Interviewer: The target is the ring-hydroxylating dioxygenase beta subunit from Novosphingobium.

Target sequence: MSAPSQDLLARMALTFEAQQFLYAEARLLDTQNYKAWLELVTDDIHYWAPVVESRERRHRAGHYVAAADESAYFDDTRATLGMRVARLGFPGAWAEVPPSRMTRLISNVEVGEQGAEDIPVRSCFYLFRSRLETEEDSYHGVREDVLRRVDGELRLARRKIIFAQSVLTARSITTFL

Starting minibinder: SIKELVEKIIENPDSAEEVIKQLIKEYPEKKEVAKQFLKDFEEHDEEEKISWAKFFKKYLKKQ

Here is the predicted structure of the unmutated complex.
Amino acid sequence: MSAPSQDLLARMALTFEAQQFLYAEARLLDTQNYKAWLELVTDDIHYWAPVVESRERRHRAGHYVAAADESAYFDDTRATLGMRVARLGFPGAWAEVPPSRMTRLISNVEVGEQGAEDIPVRSCFYLFRSRLETEEDSYHGVREDVLRRVDGELRLARRKIIFAQSVLTARSITTFL
Amino acid sequence: SIKELVEKIIENPDSAEEVIKQLIKEYPEKKEVAKQFLKDFEEHDEEEKISWAKFFKKYLKKQ
């Protein structure tokens, strides 16, 4: 049995590293440690979850269809993500008592062609959330990420979230994906 | 001051759009968070609007 090529070994190592980042991130979010989560993102992050139109088809060859109004569940910079995190911790902001129990399953991790410092990563997610034994919901879909190596450690530089379900209102999403 | 501008929103929530426009004019570096505040503010009911404005005032002071 021949040894894997050096190119394959490099991709395996990068994929494992990306998986470890995504799993550590998921644990921070599941425990609602949002301040620590913000330390994992870059200063220039774009965190975007567009509302996906199911009726409109793109023109062939990648021409865009007329965009819906600029509706998005998230369309955030580092600054507005910071404000969302601060709001969740504000005492008069309807904080959950008791806090939700959350579990994220992250799977189908694929690492794309790496640029100089940027690593494209695709994953699937499934978030299960329960509160007060009678309030349960879930979210699932795909994330298209860019991870960036900063001082030897990976950080999240871009996340596009494409839900694979109908999500009726952005105000019902009181966590991150 | 930023504090005084946001206090106007607390005192009269209907003034939010006008006050936020002034806030962005005087403090352009706060444009992104001010726009997000206004979007979320408009989606809250009356009780939540006051709470959201009080949060925003404290948040901007900390900045």
């Amino acid at each position: 049995m021949s040894a894997p090529s050096q190119d394959l070994l490099a991709r395996m190592a990068l994929t494992f590293e990306a998986q470890q980042f995504l799993y550590a991130e998921a644990r921070l979010l599941d425990t609602q440690n949002y301040k620590a989560w913000l330390e994992l993102v870059t200063d220039d992050i774009h965190y975007w979850a567009p509302v996906v139109e199911s009726r409109e088809r793109r023109h062939r060859a990648g021409h865009y269809v007329a965009a819906a109004d600029e509706s998005a569940y998230f369309d955030d910079t580092r600054a507005t993500l910071g404000m969302r995190v601060a709001r969740l911790g504000f005492p008069g902001a309807w904080a959950e008592v008791p806090p939700s129990r959350m579990t994220r399953l992250i799977s189908n991790v694929e690492v794309g062609e790496q640029g100089a410092e940027d690593i494209p990563v695709r994953s699937c997610f499934y978030l299960f959330r329960s509160r007060l034994e009678t309030e349960e919901d879930s979210y699932h879909g795909v994330r298209e990420d860019v991870l960036r190596r900063v001082d030897g450690e990976l950080r999240l530089a871009r996340r596009k979230i494409i839900f694979a379900q109908s999500v009726l209102t952005a105000r019902s999403i009181t966590t991150f994906l | 001051s930023i504090k005084e501008l946001v206090e106007k929103i607390i005192e009269n929530p209907d003034s939010a759009e006008e006050v936020i426009k002034q806030l962005i004019k005087e403090y352009p570096e706060k444009k992104e968070v001010a726009k997000q505040f206004l979007k979320d503010f408009e989606e809250h009911d009356e009780e939540e609007k006051i709470s959201w404005a009080k949060f925003f005032k404290k948040y901007l002071k900390k900045q």

Designer: Every structure and outcome here is computed, with nothing measured in a lab.

Interviewer: If we skip the binder mutations Val33 to Ala and Glu43 to Arg, do we miss a better design?

Designer: No, predicted binding declines, so the starting design remains the parent sequence. In helix 3, Val33 rests against target Ala79 and Met83, while Glu43 grazes target Arg171. The variant cannot be placed reliably. Alanine may leave a gap, or arginine may repel Arg171.

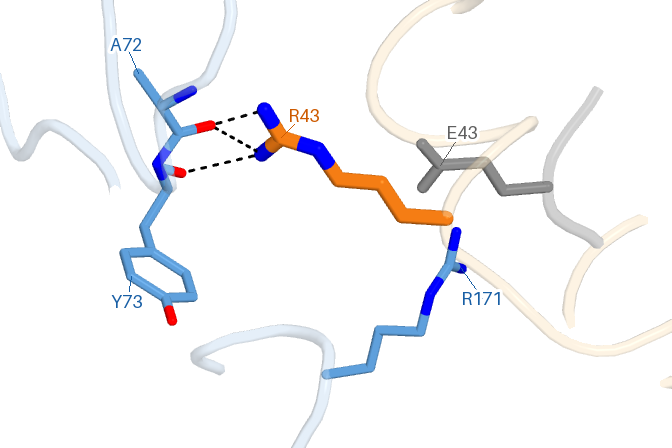
Glu43 to Arg near target Ala72, Tyr73 and Arg171, with the old side chain gray, the new one orange and target residues blue. Here and below, any dashes link polar atoms that lie close in one sampled model; a bond that most other predictions lack is treated as absent in the text.

Interviewer: What is your best estimate for Ser51 to Glu?

Designer: Binding weakens, by this estimate. Ser51, in helix 4, hydrogen-bonds to the backbone of target Gly92. With glutamate the binder's position is uncertain, so the contacts can't establish why.

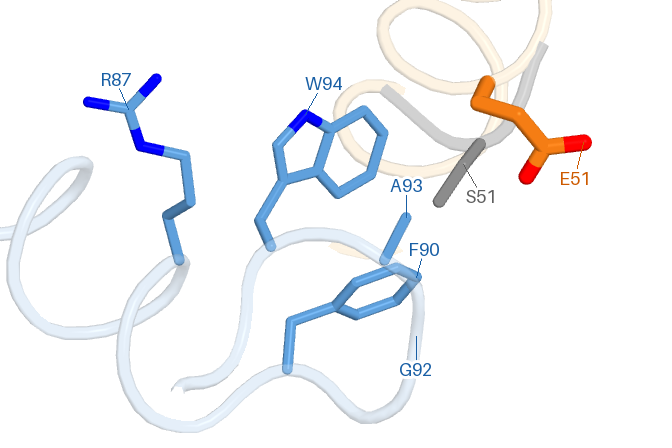
Ser51 to Glu near target Arg87, Phe90, Gly92 and Trp94.

Interviewer: Do Ser51 to Asp and Tyr59 to Phe cost us anything?

Designer: Yes, a large loss is predicted. Besides replacing the serine, this step removes the hydroxyl from Tyr59, which lies against target Met83 and Ala86. No dependable complex emerges, and either mutation could be responsible.

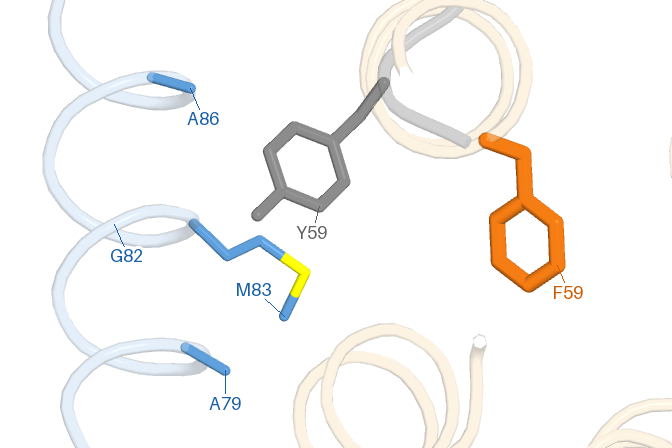
Tyr59 to Phe, overlaid on the earlier pose, near target Met83 and Ala86.

Interviewer: Are Ile20 to Val, Asp45 to Pro and Trp52 to Asn expected to increase affinity?

Designer: Yes, an increase is expected, and all three enter the parent sequence. Position 20 stays off the interface. Loop residue 45 had no lasting contact, but as proline it meets target Arg171. In helix 4, Trp52 leaned on target Arg87, whereas asparagine hydrogen-bonds to it. A small polar partner may suit that arginine, though the credit can't be divided.

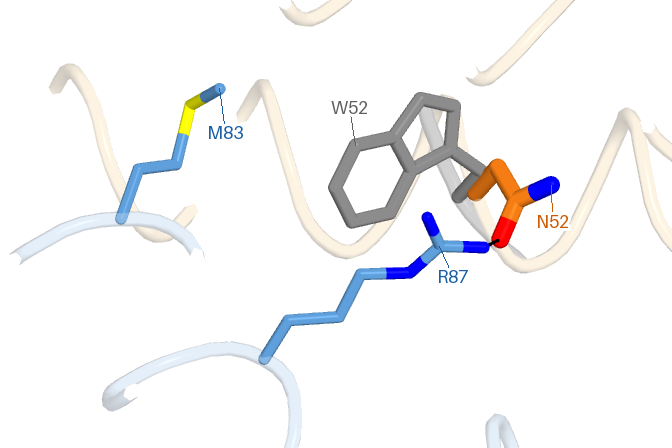
Trp52 to Asn near target Met83 and Arg87.

Interviewer: Do Glu32 to Tyr and Val33 to Leu raise, lower or preserve binding?

Designer: They lower it sharply in the prediction. Glu32 began with a hydrogen bond to target Thr77, and Val33 sits by target Ala79 and Met83. The variant finds no convincing placement, perhaps because larger side chains crowd this end of helix 3.

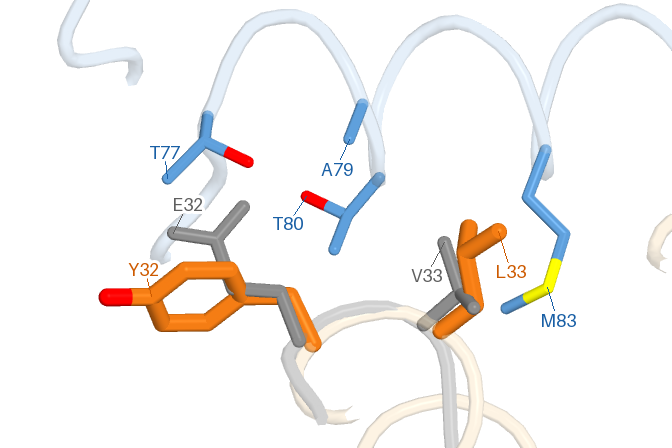
Glu32 to Tyr and Val33 to Leu, overlaid on the earlier pose, near target Thr77, Ala79, Thr80 and Met83.

Interviewer: Briefly, Gln36 to Leu with Lys58 to Glu?

Designer: They improve predicted binding, and both carry forward. In helix 3, Leu36 keeps glutamine's contacts with target Thr80 and Met83 and adds Arg84, while binder Val33 now reaches Thr80 too. Position 58 touches target Phe90 with either charge. Leucine plausibly suits the methionine and the carbon stretch of the arginine, but it doesn't arrive alone.

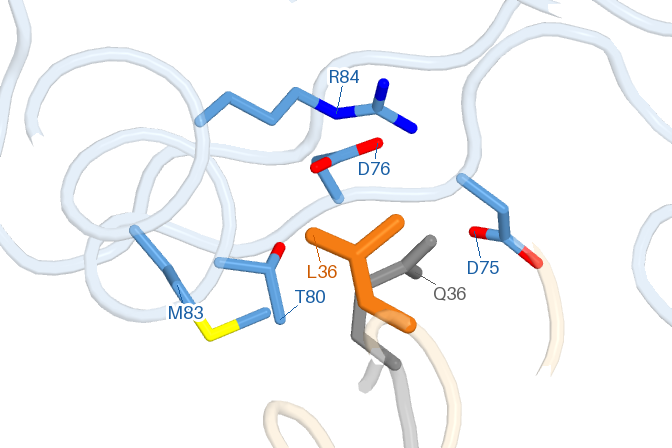
Gln36 to Leu near target Thr80, Met83 and Arg84.

Interviewer: If we skip Glu32 to Asp, do we miss a better design?

Designer: Yes, it is predicted to bind better, so it joins the parent sequence. By now Glu32 only skims target Thr80, and the shorter aspartate skims Thr77 and Thr80. Farther off, binder Glu48 regains a salt bridge it originally had with target Arg171. The faint local contacts don't explain the gain.

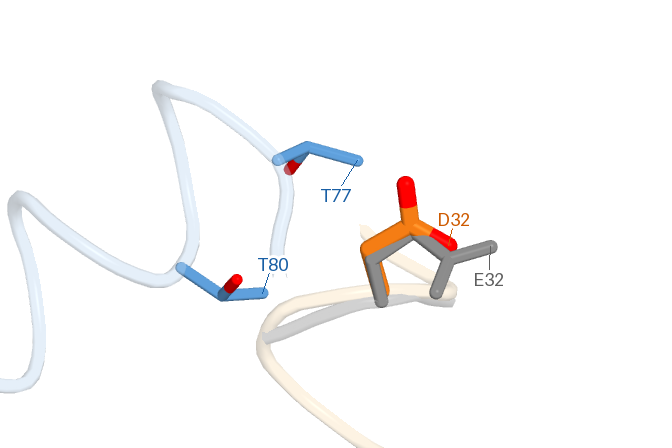
Glu32 to Asp near target Thr77 and Thr80.

Interviewer: What is your estimate for Lys39 to Arg and Phe41 to Gln?

Designer: Binding strengthens, by this estimate, and both are kept. In helix 3, Lys39 hydrogen-bonds to the backbone of target Ala72. Arginine keeps that bond, adds one to the backbone of target Tyr73 and lies against that residue. Its broad, donor-rich tip may outweigh the like charge of nearby target Arg84. Position 41 has no lasting contact either way, though it could act indirectly. The gain comes despite binder Glu48 losing its salt bridge.

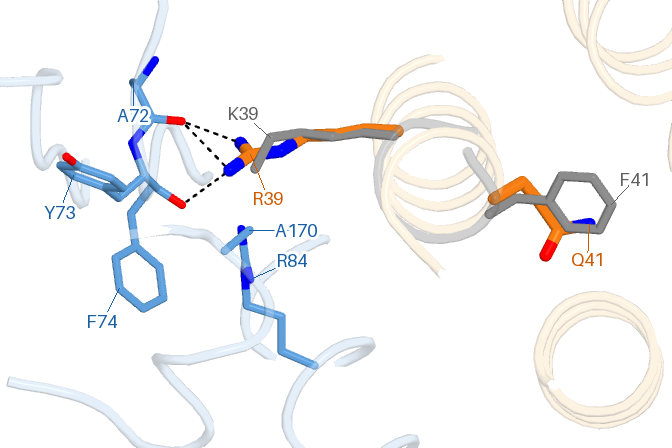
Lys39 to Arg and Phe41 to Gln, with target Ala72, Tyr73, Phe74 and Arg84.

Interviewer: Is there a cost to His44 to Gly and Glu48 to Gly?

Designer: Yes, predicted binding drops heavily. His44, in the loop, rests on target Trp94, which Glu48 in helix 4 only brushes. The variant has no trustworthy placement. Glycines remove those side chains and may also loosen the loop and helix.

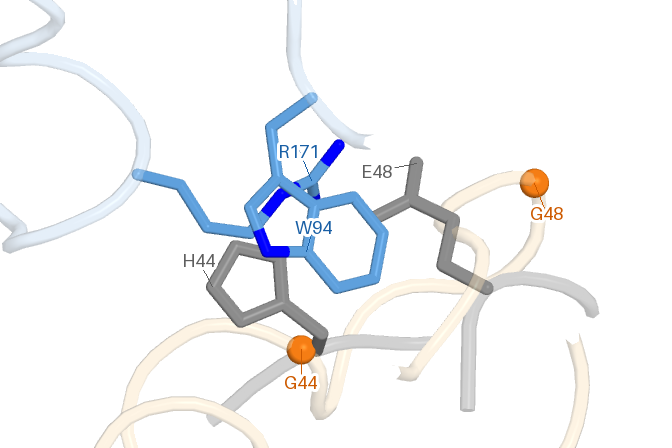
His44 to Gly and Glu48 to Gly, overlaid on the earlier pose, near target Trp94 and Arg171.

Interviewer: Should Asp40 to Ile and Tyr59 to Phe increase affinity?

Designer: No real change is expected, so the parent sequence stays. Position 40, in helix 3, trades a salt bridge with target Arg87 for nonpolar contact with it, and binder Arg39 stops resting on target Tyr73. Phe59 still covers target Met83 and Ala86, suggesting the ring matters more than the hydroxyl.

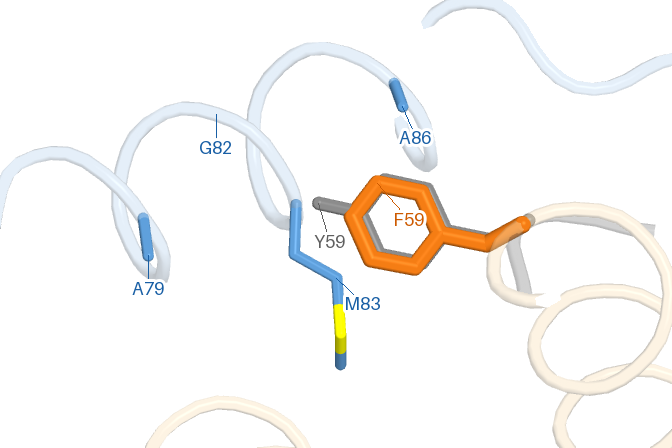
Tyr59 to Phe near target Ala79, Gly82, Met83 and Ala86.

Interviewer: Does Leu36 to His raise, lower or preserve binding?

Designer: It lowers predicted binding greatly. Histidine still touches target Thr80 and Arg84, even hydrogen-bonding to the arginine, but loses Met83. Binder Val33 also leaves Thr80, and binder Arg39 stops resting on target Tyr73. This lone mutation suggests that a new hydrogen bond can't replace leucine's nonpolar fit.

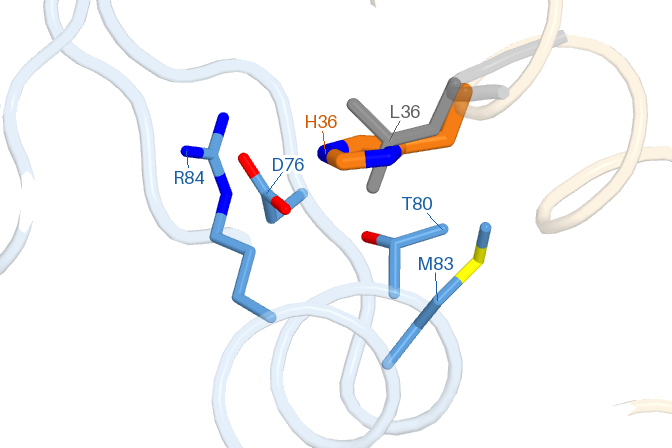
Leu36 to His near target Thr80, Met83 and Arg84.

Interviewer: Briefly, Asp14 to Gly with Ser51 to Glu?

Designer: Essentially no predicted effect, and neither is kept. Position 14, in helix 2, stays off the interface. Glu51 gives up the bond to target Gly92 and just grazes target Phe90. Glutamate hurt the starting design, so perhaps the improved interface depends less on that bond.

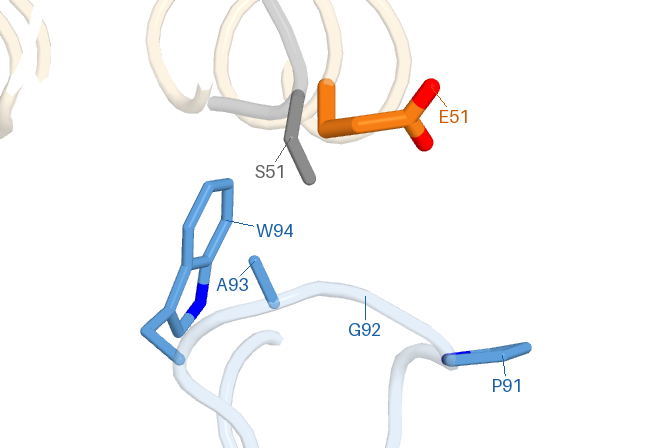
Ser51 to Glu near target Pro91, Gly92, Ala93 and Trp94.

Interviewer: If we skip Lys25 to Arg, do we miss a better design?

Designer: No, predicted binding is about the same, so lysine stays. This helix 2 position keeps its charge, and neither side chain holds a contact with the target.

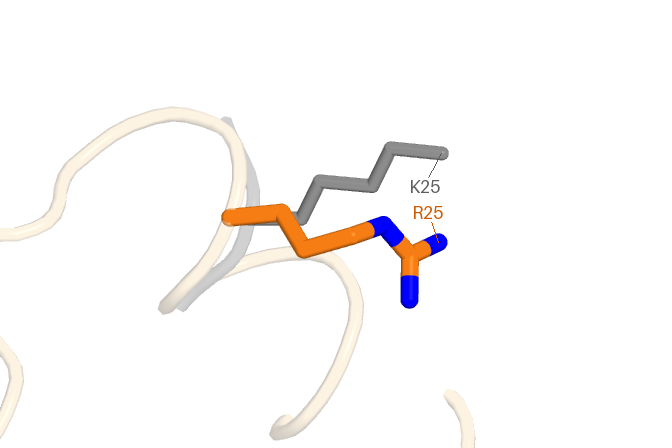
Lys25 to Arg, with no target residue close enough to draw.

Interviewer: What is your estimate for Ser51 to Glu with Tyr59 to Phe?

Designer: Binding is preserved, by this estimate, and the parent sequence stands. Glu51 again swaps the target Gly92 bond for a light touch on Phe90, and Phe59 retains target Met83 and Ala86. The earlier heavy loss with Asp51 and Phe59 may therefore reflect the aspartate or the less developed interface.

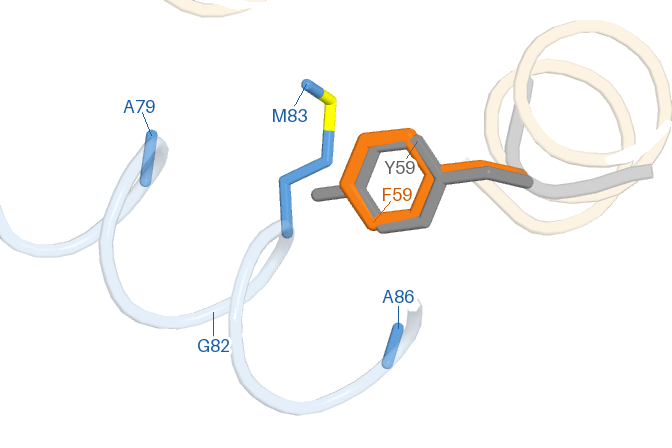
Tyr59 to Phe beside target Met83 and Ala86.

Interviewer: Do Phe55 to Tyr and Phe56 to Leu cost us anything?

Designer: Yes, a steep loss is predicted. In helix 4, Phe55 nestles among target Met83, Ala86, Arg87 and Phe90, and Phe56 also presses on Met83. The variant's placement is unreliable. The added hydroxyl may not fit, or leucine may cover the methionine poorly.

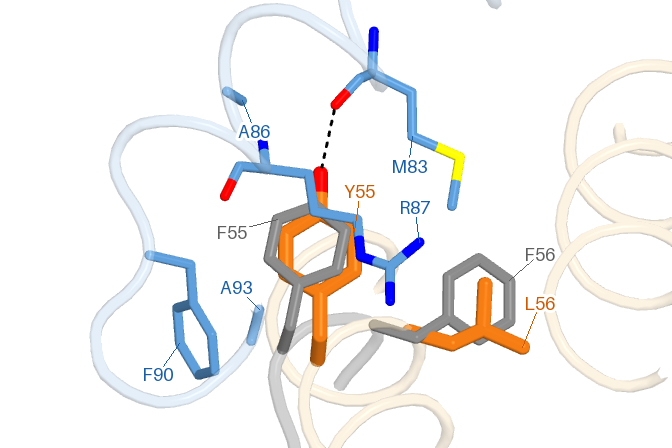
Phe55 to Tyr and Phe56 to Leu near target Met83, Ala86, Arg87 and Phe90.

Interviewer: Are Leu36 to Gln, His44 to Tyr and Asn52 to Trp expected to increase affinity?

Designer: No, a large decrease is expected. Gln36 keeps target Thr80 and Met83 but loses Arg84. Position 52, which by now rests on target Trp94, returns to target Arg87 as tryptophan. Tyr44 keeps Trp94 and hydrogen-bonds to Arg87, and binder Glu43 meets target Arg171. However, binder Arg39 loses its hold on target Ala72 and Tyr73. The bulkier rings may shift the binder, but no single mutation can be blamed.

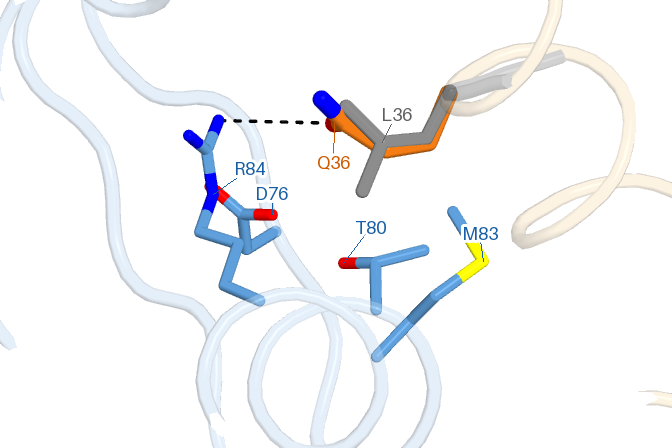
Leu36 to Gln near target Thr80, Met83 and Arg84.

Interviewer: Do Leu36 to Tyr and Phe56 to His raise, lower or preserve binding?

Designer: They lower predicted binding severely. Both original residues touch target Met83, and the variant can't be positioned with confidence. More polar rings probably suit that nonpolar patch poorly.

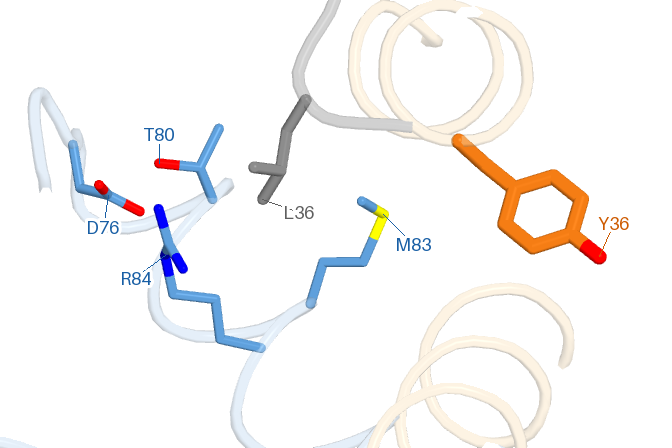
Leu36 to Tyr, overlaid on the earlier pose, near target Thr80, Met83 and Arg84.

Interviewer: Which design is best overall?

Designer: The parent sequence reached with Lys39 to Arg and Phe41 to Gln. It also carries Val20, Asp32, Leu36, Pro45, Asn52 and Glu58. It is predicted to bind far better than the start, with a confidently modelled interface.

Final sequence: SIKELVEKIIENPDSAEEVVKQLIKEYPEKKDVAKLFLRDQEEHPEEEKISNAKFFKEYLKKQ

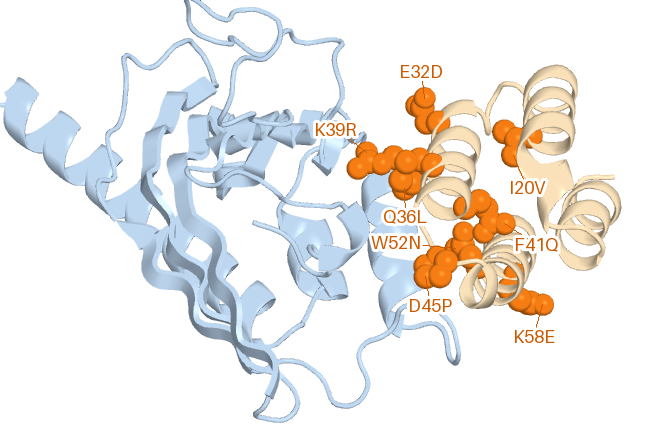
The final complex, with the target pale blue, the binder pale orange and side chains that differ from the start as orange spheres.

Interviewer: What does this target want from a binder?

Designer: The predictions favor nonpolar cover around target Met83, supplied by binder Val33, Leu36, Phe55, Phe56 and a ring at 59, either tyrosine or phenylalanine. Leucine at 36 has the most direct support. Around that core, they favor binder Arg39 bonding to the backbone of target Ala72 and Tyr73, the shorter Asp32, and binder His44 and Asn52 against target Trp94. Binder Asp40's salt bridge to target Arg87 and Ser51's bond to target Gly92 appear replaceable in the best design.

They disfavor polar residues at 36, resizing Val33, altering the Phe55 and Phe56 pair, and glycines at 44 and 48, though most of those warnings come from combined mutations.